Minibinder design against small ribosomal subunit protein bS20

Target, bS20 from Chloroflexota (possibly a single domain of it): MPNTKKNPSALKVERRDARKAIYRGIVRSSTRTEIKKVRSLIAAGKLTEAEEALRPALSALDKAAEKGVIHKNNAARRKSRLVAALSKAKELS

Starting binder, 87 residues: SEEERDKLHDLAYDLVDAVFDGDIEKARSYLEELKKYPGAREPIKKEIGDVKWVAKKMAKDGDKKELAKQALELAKEMEKVEKELAQ

Here is the predicted structure of the unmutated complex.
């Protein structure tokens, strides 16, 4: 006999898992946006603005690592690259 | 190009995110895309440890031991691809 009744427990689990994935996606997307902002300002030669944008980007990476969304080593690599990129741009200016 | 290099790193981050979500097929599709580019060697190499880290988190959850196994197998596939790109 086919059983076409809905399964409320399966729907609840699906909604929980979807919310967790959305949360991780928001944190990751927000972090990428902050990083792109710094990169764009460096490319435009707007080094004072890039320096101001650097702090939120570094904070976003630290928070993402603290929340377990990214590995702490991932955060460290990306922070190091951003700082180095800005330092290099300031030396060439 | 620096833009292409940043894009390849972003794809590697998407791979890890897919593993985190338990979607190993999607993560593998990102690996297949990455291996088309010799420049993806570095991004792939950097994220192997992250995939293993996610697998370890999954293994602590008794309901996710099969996913943890699949994530570790993916990490081995990433190691093979990194070696192929190094040649």
């Amino acid at each position: 006999m086919p059983n076409t009744k809905k399964n409320p427990s399966a729907l609840k689990v699906e909604r929980r898992d979807a919310r967790k994935a959305i949360y991780r996606g928001i944190v990751r997307s927000s972090t990428r946006t902050e990083i792109k902002k710094v990169r764009s300002l460096i490319a435009a030669g707007k080094l004072t603005e890039a320096e101001e944008a650097l702090r939120p980007a570094l904070s976003a990476l630290d928070k993402a690592a603290e929340k377990g969304v990214i590995h702490k080593n991932n955060a460290a690599r990306r922070k190091s690259r951003l700082v180095a990129a800005l330092s290099k741009a300031k030396e060439l200016s | 190009s620096e833009e292409e290099r940043d894009k390849l790193h972003d794809l590697a981050y998407d791979l890890v995110d897919a593993v985190f979500d338990g979607d190993i097929e999607k993560a593998r599709s990102y690996l297949e895309e990455l291996k088309k580019y010799p420049g993806a060697r570095e991004p792939i190499k950097k994220e192997i440890g992250d995939v293993k880290w996610v697998a370890k988190k999954m293994a602590k959850d008794g309901d996710k031991k099969e996913l943890a196994k699949q994530a570790l197998e993916l990490a081995k596939e990433m190691e093979k691809v990194e070696k192929e790109l190094a040649q």

The site was a largely helical, arginine-rich surface. Binder helix 1 lay against target Arg24, Arg28, Arg32, Arg39, Arg78 and Arg81, while helix 3 met target Asn74, Arg77 and the loop from Gly68 to His71. Every structure and binding effect described here was computed, not measured. Each candidate was made by replacing binder residues in the parent, the best design up to that point.

1. Asp6Glu, Asp17Thr and Lys57Arg together scored below the parent. Binder Asp6 had formed salt bridges with target Arg39 and Arg81, binder Asp17 had rested against target Arg28, and Lys57 had only grazed target Gly68. The candidate could not be placed reliably, and no single replacement could be blamed.

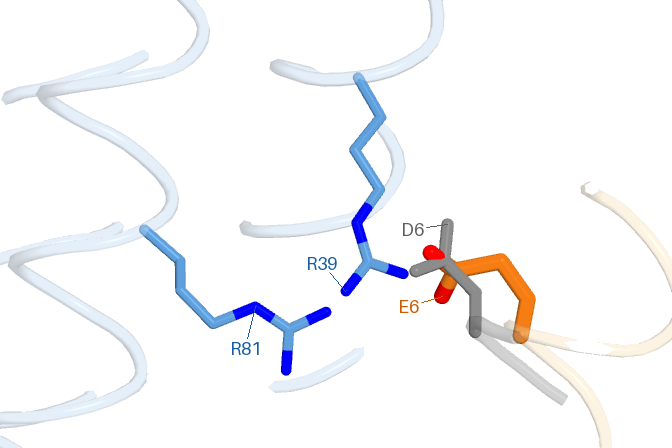
Asp6Glu overlaid on the parent's pose, with the old side chain gray, the new one orange, and target Arg39 and Arg81 blue. These views use one predicted model apiece and draw its polar contacts as dashes; only those that persist from model to model count as bonds in the text.

2. With Tyr13His, computed binding went up. Tyrosine had simply leaned on target Arg78; histidine kept that contact and hydrogen-bonded to target Asn74 and Arg78, while binder Asp50 gained contact with target His71. The smaller polar ring may have fitted this spot on helix 1 better. This candidate became the parent.

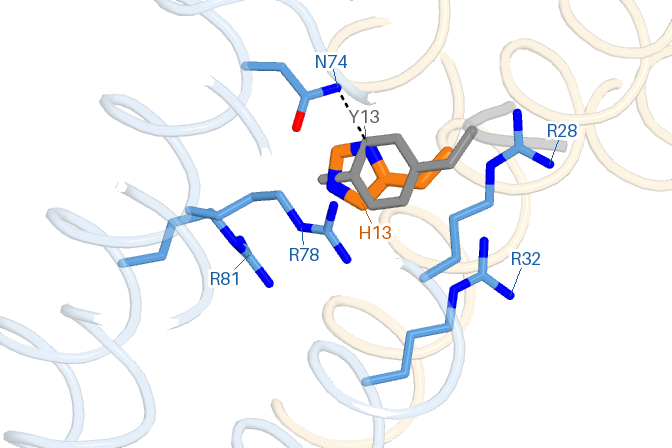
Tyr13His among target Arg28, Arg32, Asn74, Arg78 and Arg81.

3. Asp17Gln was far inferior by the score. In the parent, binder Asp17 formed salt bridges with target Arg28 and Arg32. The longer, neutral glutamine left the binding mode uncertain, suggesting that these arginines favored a compact, negatively charged partner.

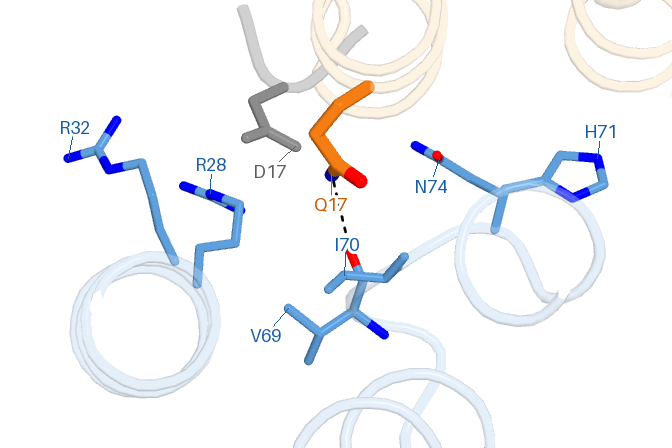
Binder Asp17Gln with target Arg28, Arg32, Val69, Ile70, His71 and Asn74.

4. Combining Phe20Leu, Lys46Ser and Asp61Ala sent computed binding sharply down. Phe20 had lain against target Arg24 and Val69, Lys46 had contacted target Arg77, and Asp61, in a binder loop, had paired with target Arg16. No dependable pose emerged. All three side chains became smaller, but their effects could not be separated.

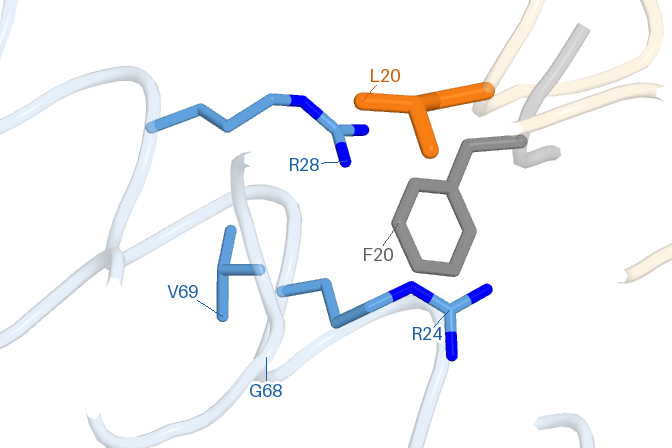
Phe20Leu beside target Arg24, Arg28, Gly68 and Val69.

5. The candidate with Asp6Gln, Asp10Glu and Asp50Thr scored far below the parent. Binder Asp6 and Asp10 had paired with target Arg39, and Asp50 on helix 3 had engaged target His71, Asn74 and Arg77. Losing negative charge on both helices was a plausible cause, though the modelled complex was too uncertain to show new contacts.

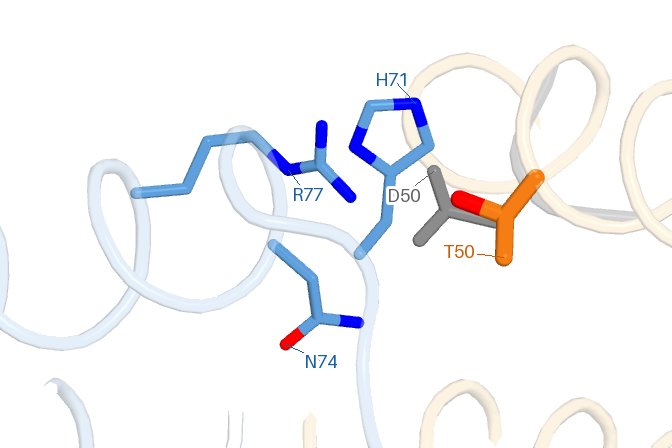
Asp50Thr overlaid on the parent's pose, near target His71, Asn74 and Arg77.

6. Asp6Glu alone left computed binding essentially unchanged, and the parent was kept. Glutamate preserved the packing and salt bridge with target Arg39 and also reached target Arg81. Either acid seemed acceptable here, which pointed to the other replacements, or the combination, as the trouble in candidate 1.

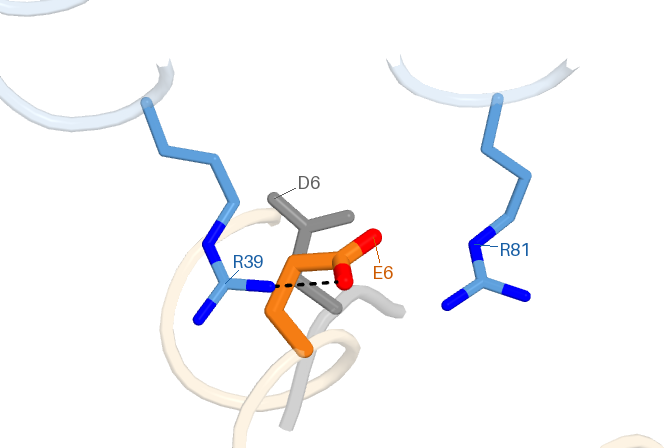
Asp6Glu with target Arg39 and Arg81.

7. His13Glu was expected to reduce affinity. Glutamate traded histidine's hydrogen bonds for salt bridges with target Arg78 and Arg81, and the pose shifted. Other helix 1 acids gained contacts with those same arginines, but binder Asp14 lost its salt bridge to target Arg32, His9 its hydrogen bond to target Arg81, and Asp6 its packing against target Arg39. The new charge may have drawn the helix out of a better alignment.

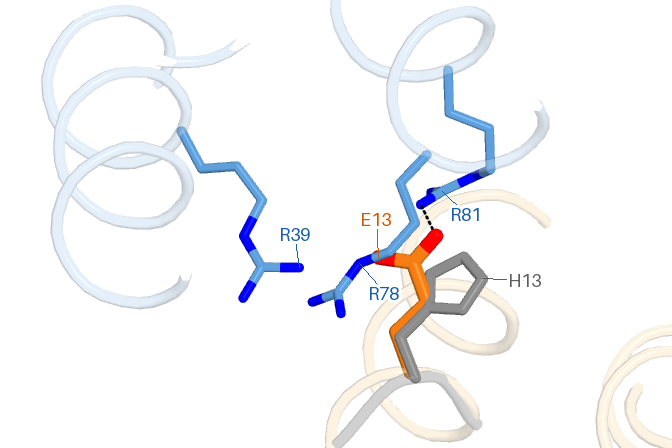
His13Glu with target Arg39, Arg78 and Arg81, the parent overlaid on the new pose.

8. Asp14Thr, Phe20Leu and Glu47Phe made a candidate far inferior by the score. It lacked the acids that had paired with target Arg32 and Arg77, as well as the ring against target Arg24 and Val69, and it had no well-defined placement. Phe20Leu had also been in candidate 4, but its own effect was isolated in neither.

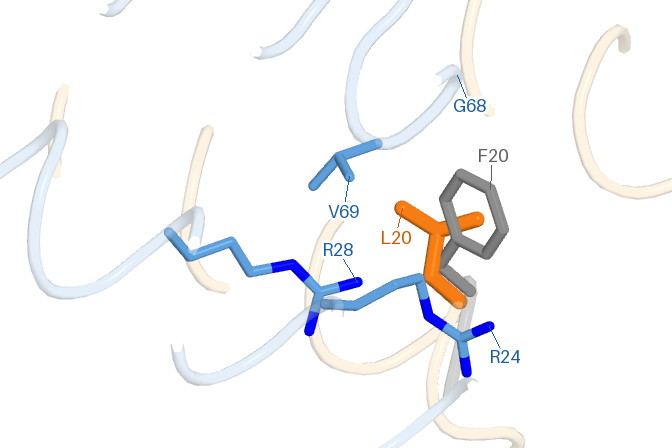
Phe20Leu overlaid on the parent's pose, beside target Arg24, Arg28, Gly68 and Val69.

9. After Asp21Ser, computed binding went down steeply. Binder Asp21, on helix 1, had bridged target Arg24 and Arg28. Serine can hydrogen-bond but cannot offset their charge, which may explain why no reliable pose was found.

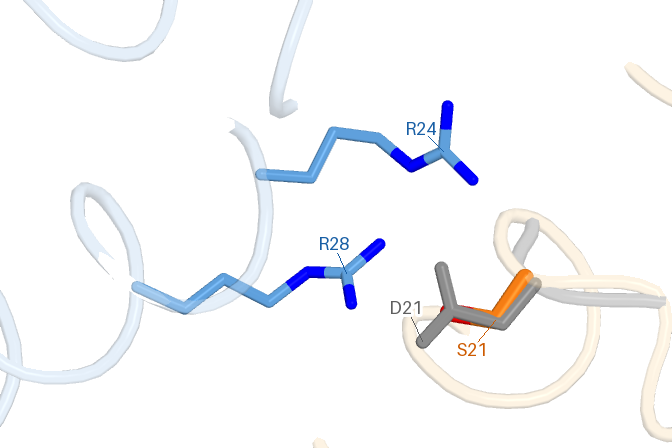
Asp21Ser overlaid on the parent's pose, with target Arg24 and Arg28.

10. Together, Asp10Gly, Phe20Tyr and Asp50Lys were expected to reduce affinity greatly. Glycine removed a partner of target Arg39 and tends to loosen helices, tyrosine added a hydroxyl to the ring near target Val69, and lysine put a positive charge where an acid had met target Arg77. Any of these could have contributed, and the binder's position was unresolved.

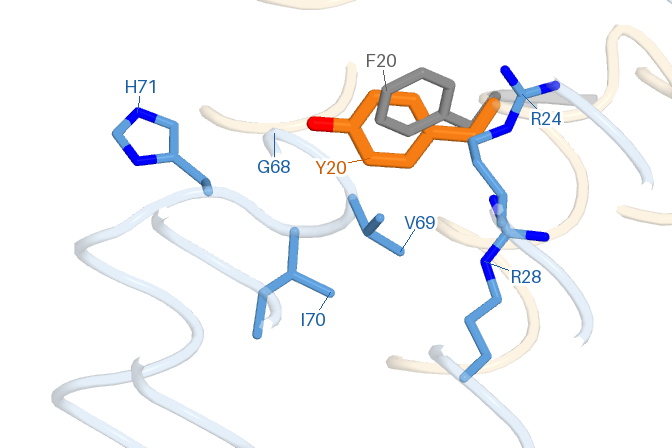
Phe20Tyr overlaid on the parent's pose, with target Arg24, Arg28 and the loop from Gly68 to His71.

11. Lys46Phe scored far below the parent. Lysine, on helix 3, had lain along target Arg77 and made a backbone hydrogen bond with it. Phenylalanine instead met target Arg32 in a different pose, so a bulky hydrophobic group was probably ill suited to the original polar surroundings.

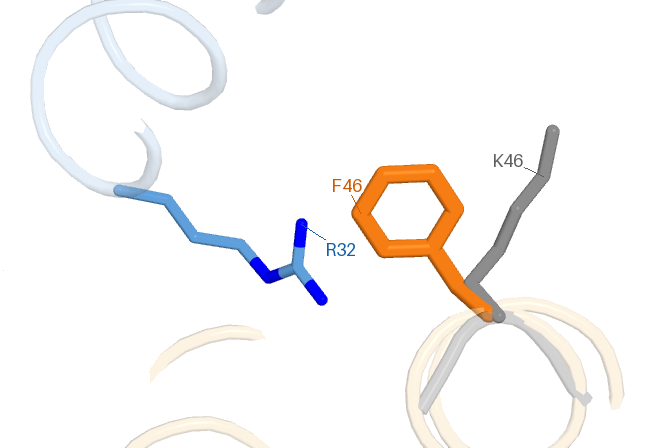
Lys46Phe with target Arg32, the parent overlaid on the new pose.

12. Asp50Glu brought computed binding down by a large margin. Glutamate still contacted target His71 and Asn74 and added a hydrogen bond to the His71 backbone, but the salt bridge to target Arg77 disappeared. Binder His9 also lost its hydrogen bond to target Arg81. The extra methylene apparently carried the charge away from its partner.

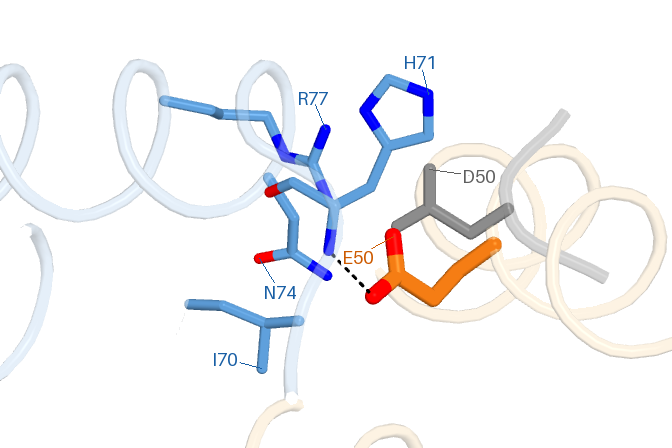
Asp50Glu with target Ile70, His71, Asn74 and Arg77.

13. Lys46Glu scored far above the parent and was carried forward. Glutamate retained the packing and backbone hydrogen bond with target Arg77 and added salt bridges to target Arg77 and Arg81. Reversing the charge likely turned repulsion into attraction, outweighing the loss of binder His9's hydrogen bond to target Arg81 and Asp50's contact with target His71.

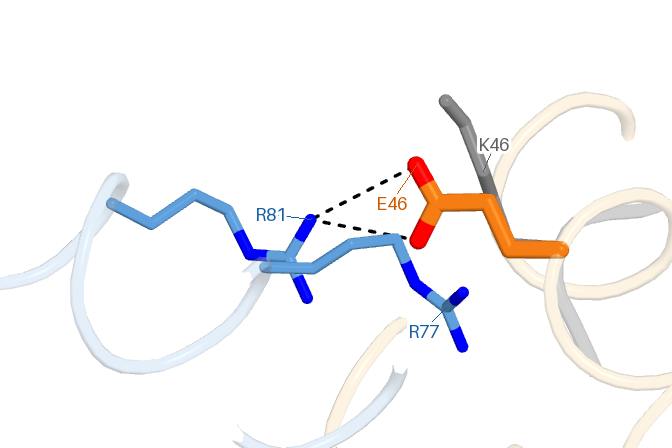
Lys46Glu with target Arg77 and Arg81.

14. Glu2Arg, Ser29Lys and Met58Leu were jointly superior by the score, and all three entered the parent. Binder position 2 gave up a salt bridge with target Lys88 for contact with target Ala85, leaving like charges close together. Positions 29 (helix 2) and 58 (helix 3) had no persistent target contact before or after. The contacts did not clearly explain the gain, and no replacement could be credited alone.

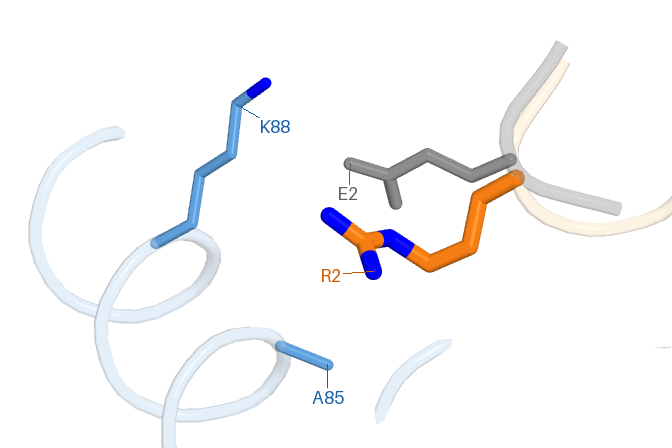
Glu2Arg with target Ala85 and Lys88.

15. His13Tyr, a return to the starting residue, was inferior by the score. In this parent histidine only rested against target Arg78; tyrosine did the same and added a hydrogen bond to target Arg81. The contacts therefore did not account for the result, but it agreed with candidate 2 and suggested that ring size or fit mattered more than hydrogen bonding.

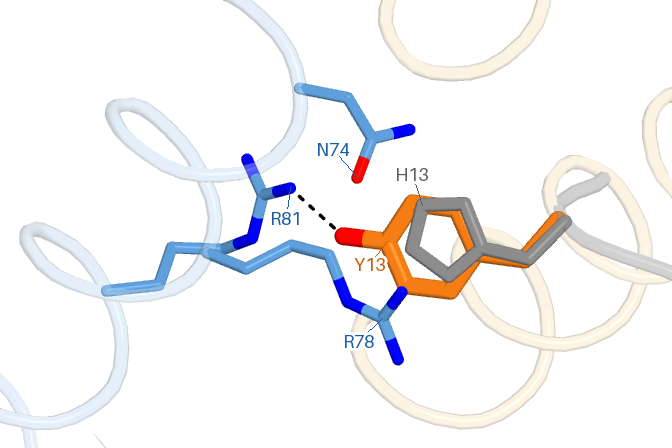
His13Tyr with target Asn74, Arg78 and Arg81.

16. Asp10Asn was expected to reduce affinity sharply. Binder Asp10 had formed a salt bridge with target Arg39, and the candidate gave no trustworthy pose. Because asparagine is nearly the same size and shape, the missing charge was the likeliest cause.

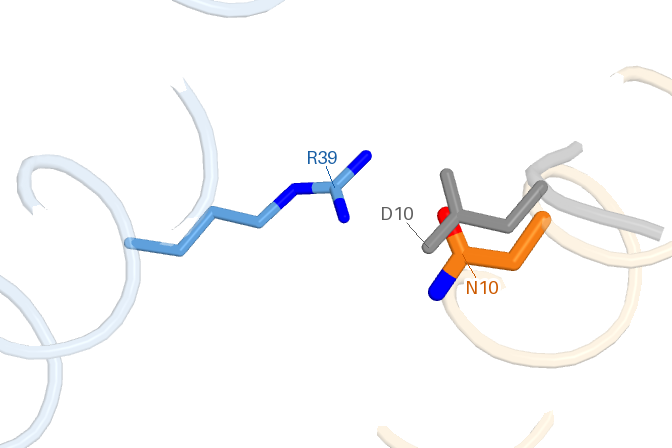
Asp10Asn overlaid on the parent's pose, beside target Arg39.

17. With Glu46Ile, Glu47Asp and Asp61Gly, computed binding went far down. The binder adopted a different pose, in which positions 46 and 47 faced target Arg32 instead of Arg77 and position 61 no longer paired with target Arg16. Losing the acid at 46 was a plausible contributor given candidate 13, though it was not isolated here.

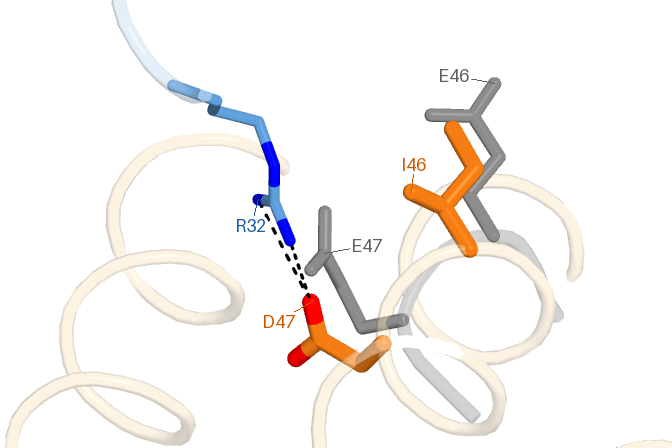
Glu46Ile and Glu47Asp with target Arg32, the parent overlaid on the new pose.

The best design was candidate 14, which carried Glu2Arg, Tyr13His, Ser29Lys, Lys46Glu and Met58Leu. It scored far above the starting binder, and its interface was predicted with confidence.

Final binder: SREERDKLHDLAHDLVDAVFDGDIEKARKYLEELKKYPGAREPIKEEIGDVKWVAKKLAKDGDKKELAKQALELAKEMEKVEKELAQ

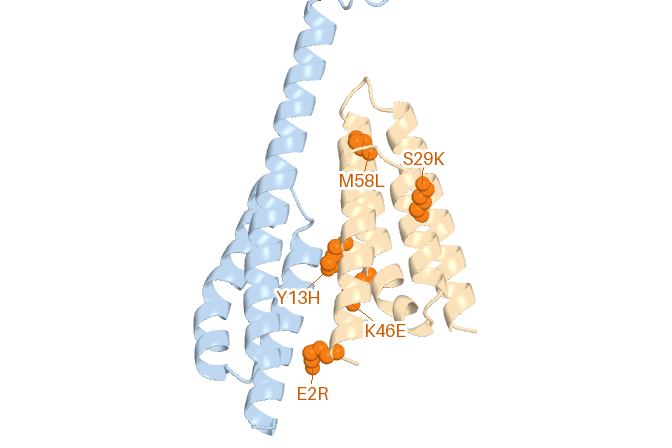
The whole final complex, with the target pale blue, the binder pale orange, and side chains that differ from the start as orange spheres.

Overall, the predictions favored well-placed acids facing the target's arginines. On binder helix 1, Asp10 met target Arg39, Asp17 met target Arg28, and Asp21 met target Arg24 and Arg28; a single neutral replacement at any of them was very costly. Binder Asp14 paired with target Arg32 but was never varied alone. Position 6 accepted either acid, whereas position 13, against target Arg78, favored histidine over both tyrosine and glutamate, so added negative charge did not help everywhere.

On helix 3, the predictions favored Glu46, Glu47 and Asp50 gathered around target Arg77, with the clearest evidence for glutamate at 46 and the shorter aspartate at 50. Binder Phe20 and Trp53 supplied aromatic packing against the target loop from Gly68 to His71, although Phe20 was changed only in combinations and Trp53 not at all. The changes to avoid, by these predictions, were neutralizing the acids at binder positions 10, 17 and 21, lengthening Asp50, and placing a positive or bulky hydrophobic side chain at 46.